# Redesigning a minibinder against a Niabella N-acetyltransferase domain-containing protein

The target is an N-acetyltransferase domain-containing protein from Niabella.

Target sequence: MQNSILRTAAKKDLPAILQLQKLCYLSEAAIYNDDTIEPLTQTIEDLYRSFDNGELFLIAVCNDQITGSVRGVVKKSTGHINKLIVAPSFQNKGIGKQLMTAIETQLAPVNRYELFTGHKSEKNLYLYQKLNYTIYQTRKIHDGLSLVFLEKPGSPLC

Starting binder sequence: SKKGEADMTEADQLAAMKLAKKLVRKGASKKTFMKKMVAYLVAKGFDDGFAEDYAETLWDYFTRF

Predicted complex (target, then binder):
Amino acid sequence: MQNSILRTAAKKDLPAILQLQKLCYLSEAAIYNDDTIEPLTQTIEDLYRSFDNGELFLIAVCNDQITGSVRGVVKKSTGHINKLIVAPSFQNKGIGKQLMTAIETQLAPVNRYELFTGHKSEKNLYLYQKLNYTIYQTRKIHDGLSLVFLEKPGSPLC
Amino acid sequence: SKKGEADMTEADQLAAMKLAKKLVRKGASKKTFMKKMVAYLVAKGFDDGFAEDYAETLWDYFTRF
Repeated sequence: MQNSILRTAAKKDLPAILQLQKLCYLSEAAIYNDDTIEPLTQTIEDLYRSFDNGELFLIAVCNDQITGSVRGVVKKSTGHINKLIVAPSFQNKGIGKQLMTAIETQLAPVNRYELFTGHKSEKNLYLYQKLNYTIYQTRKIHDGLSLVFLEKPGSPLC
Repeated sequence: SKKGEADMTEADQLAAMKLAKKLVRKGASKKTFMKKMVAYLVAKGFDDGFAEDYAETLWDYFTRF
């Protein structure tokens, strides 16, 4: 039984989050044959800026180790969620679902939630659809890469 | 008469991505990125609406993927 503690990240957690992010996105880089994707090139200064500008960072912690993270921000009553990551050795234990449920709760009230992933990112697509996200748009970038946008109704303000 | 997504060739896509990547790596704001990308695509003959949608998709890819 996995008893992960979920909490809002403090600024001191950001270096560890970035380290986990770079580990977790290696498989995405391989899928698309592109090691210059933003999650691999983002700097700690970029994370500090996002944090200071009000982006919400949640982390999952087990035995004082960050095992997962997710980010979100509300813009124009839409909750935008990104960078859902779970350490490889902790995957398939429900941590991803726990993080998504928590970020959705903390971003509420919103009219909707929105996120996107690459069209070949099959594990991500399966997880989000299982969490009741529905694909609403696919945008082609080039023959090997489309972005798949998913949404879920939220609880509006009132 | 103006071009849409079905008219965009692989060469068009790769050229747009190259410009988009360059702008993001130079630290362009979203406003500056959109202005330059849309102007580029419209100059290539693409519909304004399509150009805006495609530029926004490239922004999402290079800054939020």

All structures and binding effects described here are predicted by computation, and none has been measured in a laboratory.

## 1. D60Y and R64M

Carrying D60Y and R64M, the binder is predicted to bind much like the starting design, which remains the current lead. On binder helix 3, Y60 keeps the aspartate's contact with target F116 and adds F149. In the following loop, M64 also keeps target F116 and adds H80 and N82. Binder K21 loses its hydrogen bond to target T36, so gains and losses may cancel.

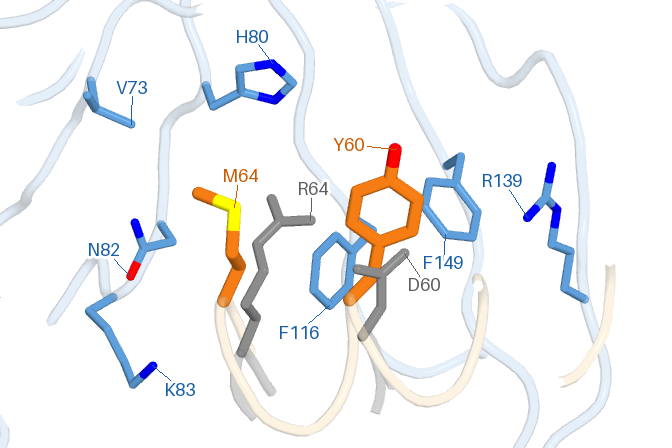
R64M and D60Y, with old side chains gray, new ones orange and target residues, including H80, N82, F116 and F149, blue. Each close-up shows one of several predicted models, with close polar atoms joined by dashes; the text follows the consensus of the predictions, so the two can differ.

## 2. G4T

In the modelling, G4T appears neutral for binding. Neither glycine nor threonine makes a lasting target contact from this binder loop, and the change is not kept.

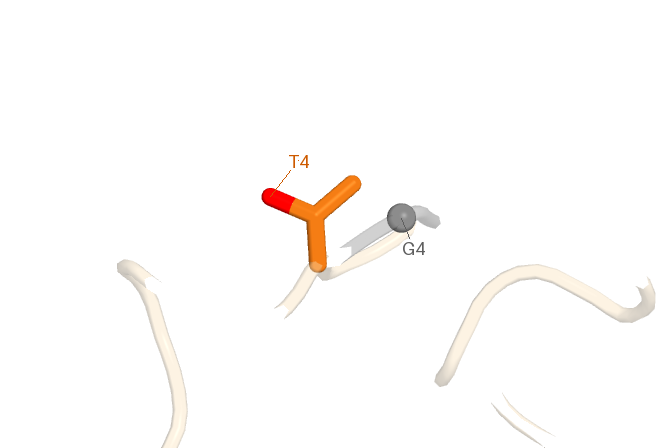
G4T, with no target residue near enough to draw.

## 3. F50Y and T57N

The variant with F50Y and T57N is expected to bind far less tightly than the current lead. Both lie on binder helix 3, where F50 has no stable target contact and T57 rests against target R139, I141 and L147. The variant cannot be placed reliably on the target. Its contacts make position 57 the likelier cause, but the two changes are not separated.

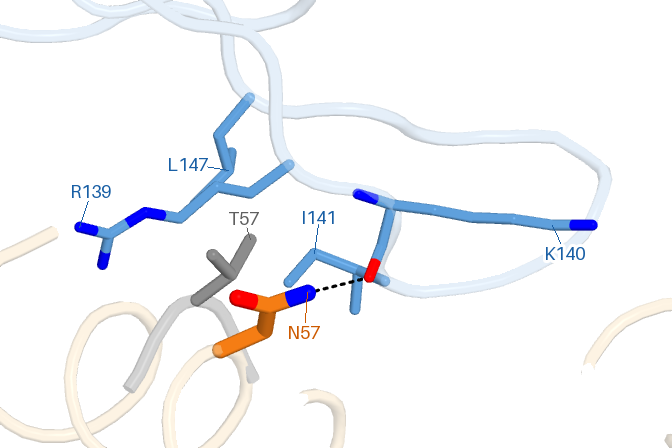
T57N beside target R139, K140, I141 and L147.

## 4. D53Q and F65E

D53Q with F65E seems to hurt predicted binding severely. F65, the binder's last residue, nestles among target Y32, I37, P39, G118 and L147, whereas glutamate only grazes target E38, N82 and K83. This largely nonpolar patch probably suits a ring much better than a charge. Binder Q53 sits more firmly against target R139 and new hydrogen bonds form elsewhere, but they do not make up the loss.

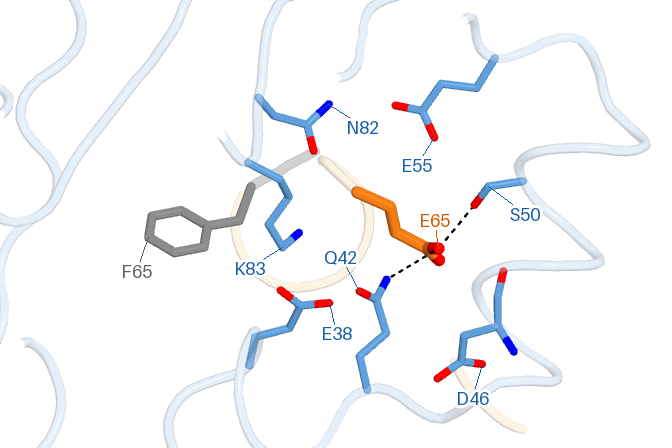
F65E near target E38, N82 and K83, with the old binder laid onto the new pose.

## 5. E5D, Y61H, R64Q and F65L

With E5D, Y61H, R64Q and F65L, the binder is predicted to be far weaker than the current lead, and its placement is uncertain. In the lead, Y61 hydrogen-bonds to target D34 and lies against I37, I141, L145 and L147. Binder R64 meets target F116, while E5 only brushes target K140. Shrinking both Y61 and F65 plausibly removes too much nonpolar surface, though no single change can be blamed.

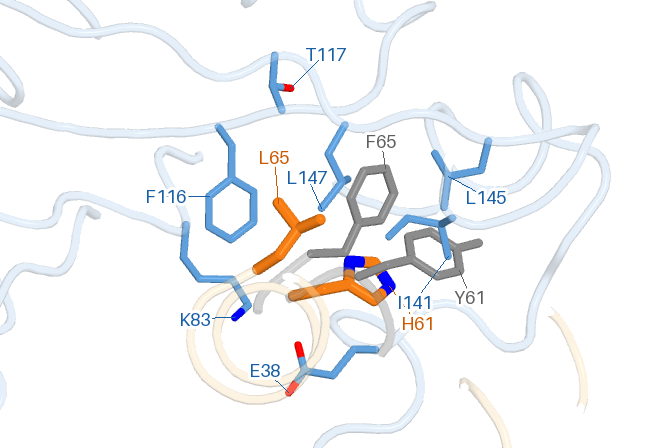
F65L and Y61H among target residues including F116, I141, L145 and L147.

## 6. Q13H, K21N, R25M and T63I

As computed, Q13H, K21N, R25M and T63I appear to compromise binding badly, leaving no trustworthy complex. On the lead's helix 1, Q13 touches target H142 and K21 hydrogen-bonds to target T36. Binder R25 and T63 merely skim the target. Design 1 loses the K21 bond at no net cost, so that loss alone seems an insufficient explanation.

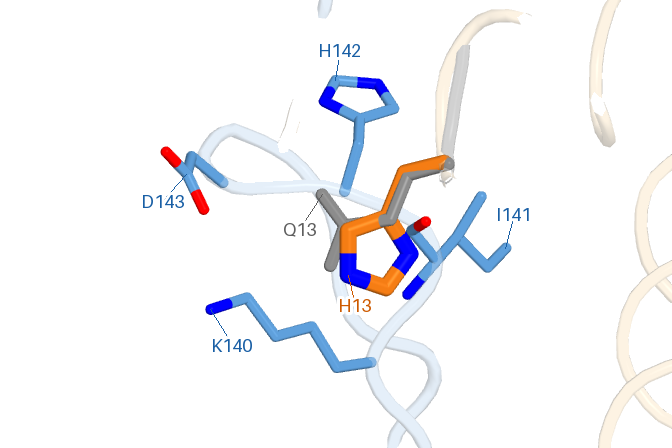
Q13H near target K140 to D143, with the variant laid onto the earlier design's pose.

## 7. A6S, Q13Y, Y40F and D60N

Taken as a whole, the A6S, Q13Y, Y40F and D60N variant is predicted to bind less tightly than the current lead. Binder positions 6 and 40 make no regular target contact, and N60 retains target F116. Y13 leans on target K140 instead of H142. Binder Y54 shifts from target I141 to the K140 backbone, and K21 loses its hydrogen bond. Fresh contacts from binder E5 and F50 to target R139 apparently do not compensate.

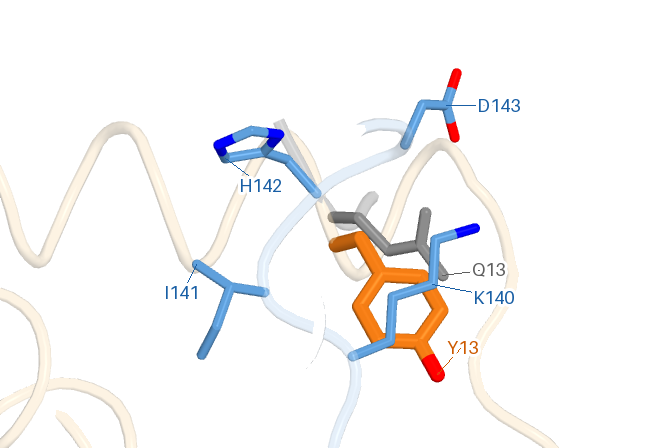
Q13Y beside target K140, I141, H142 and D143.

## 8. T57N and F62Y

Pairing T57N with F62Y seems to hurt modelled binding greatly. Binder N57 keeps target R139 and hydrogen-bonds to the K140 backbone, but gives up I141 and L147. Either ring at binder position 62 only brushes target E38. Trading nonpolar contact for a polar bond is a plausible cause, and both designs containing N57 fare poorly.

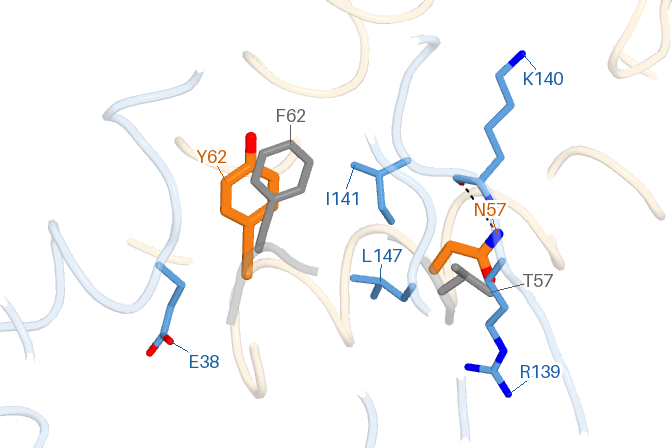
T57N and F62Y with target E38, R139, K140, I141 and L147.

## 9. T57S

Carrying only T57S, the binder is predicted to be weaker than the current lead, which is still the starting design. Serine keeps threonine's hydroxyl but lacks its methyl group. It still meets target R139 but no longer reaches I141 or L147, suggesting that the methyl supplies useful packing in this setting. A new hydrogen bond from binder Q13 to target D143 does not offset the loss.

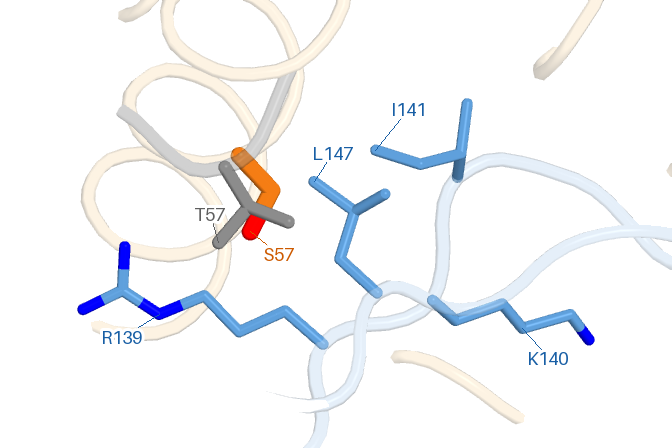
T57S beside target R139, K140, I141 and L147.

## 10. M17V, D53N, Y54L and D60M

In the prediction, M17V, D53N, Y54L and D60M appear to weaken binding sharply, and no reliable arrangement emerges. The lead's M17 and Y54 both press against target I141, and Y54 also hydrogen-bonds to its backbone, which a leucine side chain cannot do. Disturbing both may be the problem, although the changes at binder D53, near target R139, and D60, against target F116, could contribute.

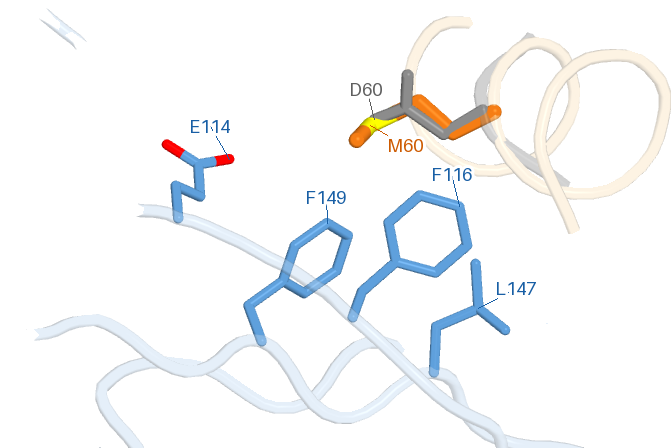
D60M with target E114, F116, L147 and F149.

## 11. Q13R

Taken alone, Q13R is predicted to give tighter binding than the current lead. Where glutamine touches target H142, the longer, positive arginine lies along K140 and I141 and forms a salt bridge with D143. That pairing probably outweighs the nearby positive charge of target K140.

Binder E5 also gains a salt bridge to target R139, and binder E10 engages target H142 and the D143 backbone. Binder Y54 and T57 both let go of target I141, showing how one change can rearrange contacts on another helix. This design becomes the current lead.

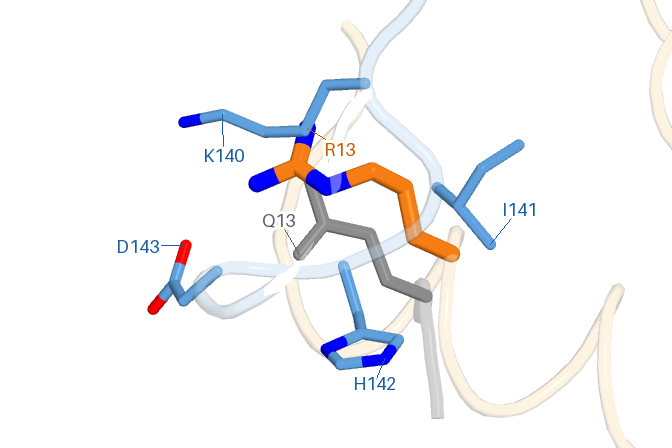
Q13R beside target K140, I141, H142 and D143.

## 12. E10R, L58K, F62Y and R64K

Combining E10R, L58K, F62Y and R64K seems very damaging to predicted binding, and the binder has no dependable placement. E10R replaces a residue that bonds to the backbone of target D143, while L58K puts a charge near nonpolar target I141. R64K alters a residue that meets target F116 and forms a salt bridge with target E55. Any of these could matter.

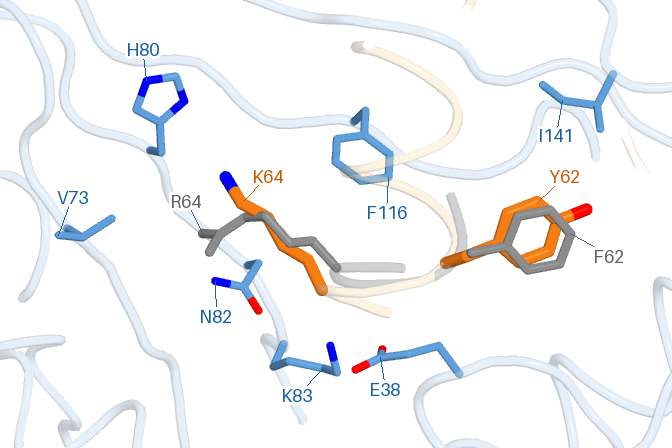
R64K and F62Y near target E38, N82 and F116, with the variant laid onto the earlier design's pose.

## 13. G4T, Y40F, D53E and T57S

With G4T, Y40F, D53E and T57S, the binder is predicted to be stronger than the current lead, and all four changes carry forward. Binder positions 4 and 40 still lack lasting target contacts. E53, one carbon longer than aspartate, turns a glancing contact with target R139 into a salt bridge, a plausible but unisolated source of the gain.

T57S is costly in design 9, but here threonine and serine touch the same target residues, R139 and F149. With R13 present, the methyl may have less to contribute.

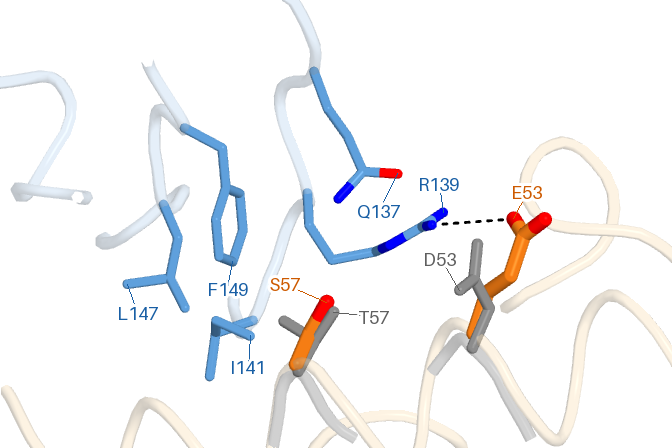
T57S and D53E with target Q137, R139, I141, L147 and F149.

## 14. S29D

As modelled, S29D appears to leave binding unchanged. This binder loop position makes no persistent target contact with or without the added charge, and the current lead stands.

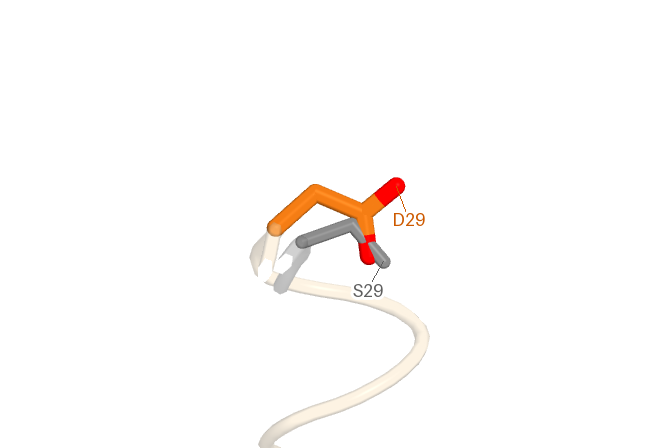
S29D, with no target residue within drawing range.

## 15. D60L and F62Y

The D60L and F62Y variant is expected to bind more tightly than the current lead, and replaces it. Binder L60 spans target F116 and F149, offering both rings a nonpolar partner, while Y62 still only skims target E38. Binder E10 and R13 gain hydrogen bonds to target H142 and the K140 backbone, respectively, as binder E5 releases target R139.

Leucine is a tempting explanation, but it is not tested alone, and Y60 reaches the same rings in design 1 without a net gain.

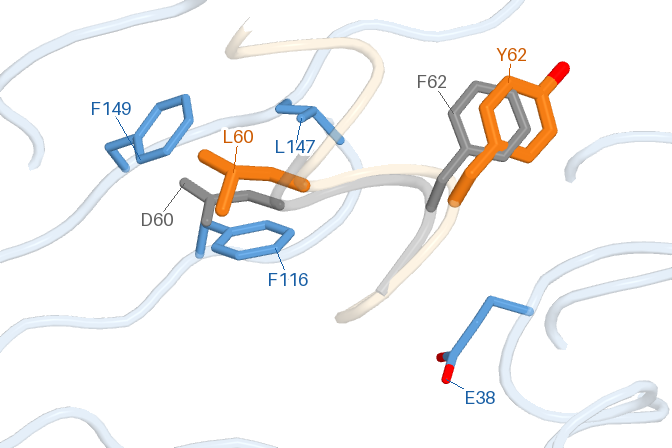
D60L and F62Y with target E38, F116, L147 and F149.

## 16. E10N, Y54S, Y62L and T63L

Together, E10N, Y54S, Y62L and T63L seem to cut computed binding drastically. Binder N10 keeps target D143 but loses H142. The lead's Y54 is again bonded to the backbone of target I141, a contact the short serine lacks. Binder M17 and L58 also leave I141, while positions 62 and 63 stay peripheral. Uncovering target I141 may explain much of the decline.

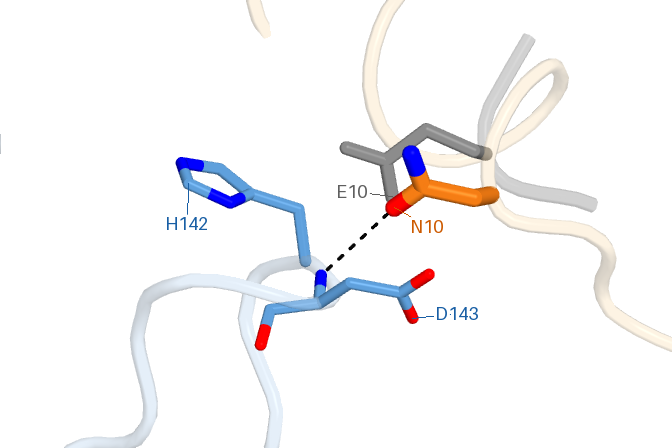
E10N beside target H142 and D143.

## 17. M17L and Y62W

Carrying M17L and Y62W, the binder is predicted to be much weaker than the current lead. The branched L17 retains target I141 but misses H142, which the flexible methionine reaches. Binder E10 and R13 each lose an interaction with H142 too, while W62 only grazes target T36 and E38. A looser hold around H142 may be responsible, though the bulky tryptophan cannot be excluded.

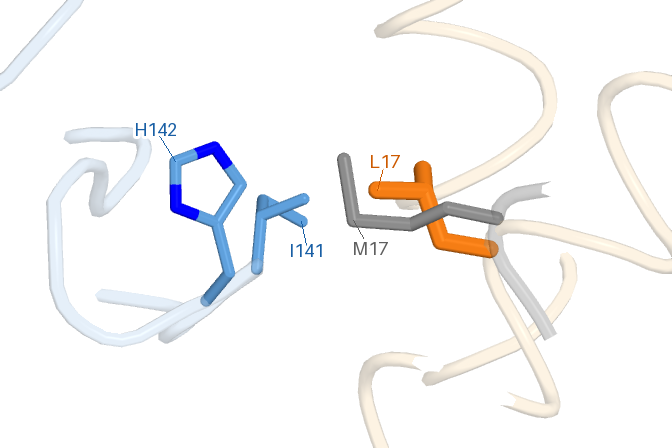
M17L beside target I141 and H142.

## 18. E53W

In the calculation, E53W appears neutral for binding and is not kept. The current lead's E53 rests against target R139 without the earlier salt bridge. Tryptophan preserves that contact and adds target Q137, and binder S57 gains a hydrogen bond to R139, with no evident benefit.

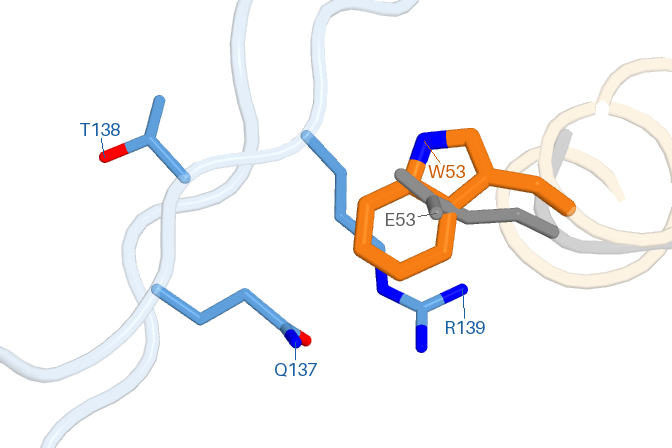
E53W with target Q137, T138 and R139.

## 19. R25A and E53M

The R25A and E53M variant is predicted to bind about as tightly as the current lead, which stays in place. Alanine at binder position 25 removes only a faint contact with target T36. M53 lies against target R139 as glutamate does, suggesting that reach matters more than charge here.

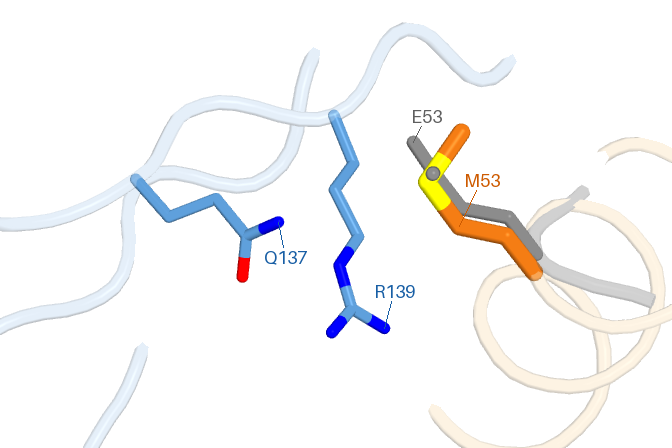
E53M beside target Q137 and R139.

## What the target wants from a binder

The best design overall is design 15, predicted to bind far better than the start, with a confidently modelled interface. It carries G4T, Q13R, Y40F, D53E, T57S, D60L and F62Y.

Final binder sequence: SKKTEADMTEADRLAAMKLAKKLVRKGASKKTFMKKMVAFLVAKGFDDGFAEEYAESLWLYYTRF

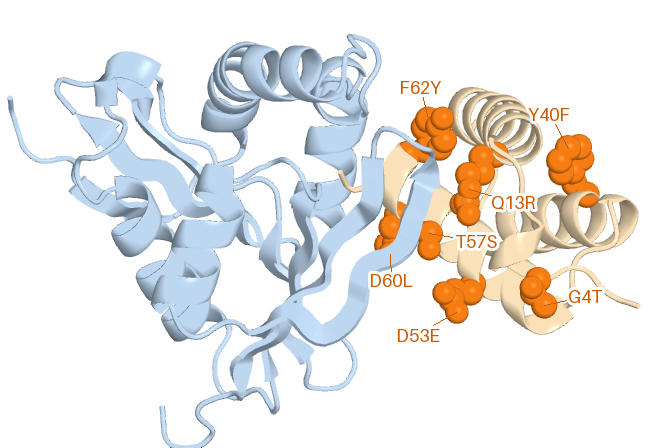
The final complex, with the target pale blue, the binder pale orange and side chains that differ from the start as orange spheres.

The predictions favor a binder that surrounds target K140 to D143. On binder helix 1, that means arginine at 13, the only gain traced to a single change, alongside glutamate at 10 and methionine at 17. From helix 3, Y54 and nonpolar L58 cover target I141.

They also favor keeping aromatic residues at binder positions 61 and 65, against the nonpolar target surface around I37 and L147, with leucine at 60 facing target F116 and F149. Beside target R139, binder position 53 accepts glutamate, methionine or tryptophan. Position 57 suits a small hydroxyl side chain, with serine tolerated in the later designs containing R13. Changes at binder positions 4 and 29 make little difference.

The predictions argue against asparagine at binder position 57, charges at 58 or 65, and smaller replacements for M17, Y54 or Y61. Each of these warnings comes from designs with several changes, so each remains an inference.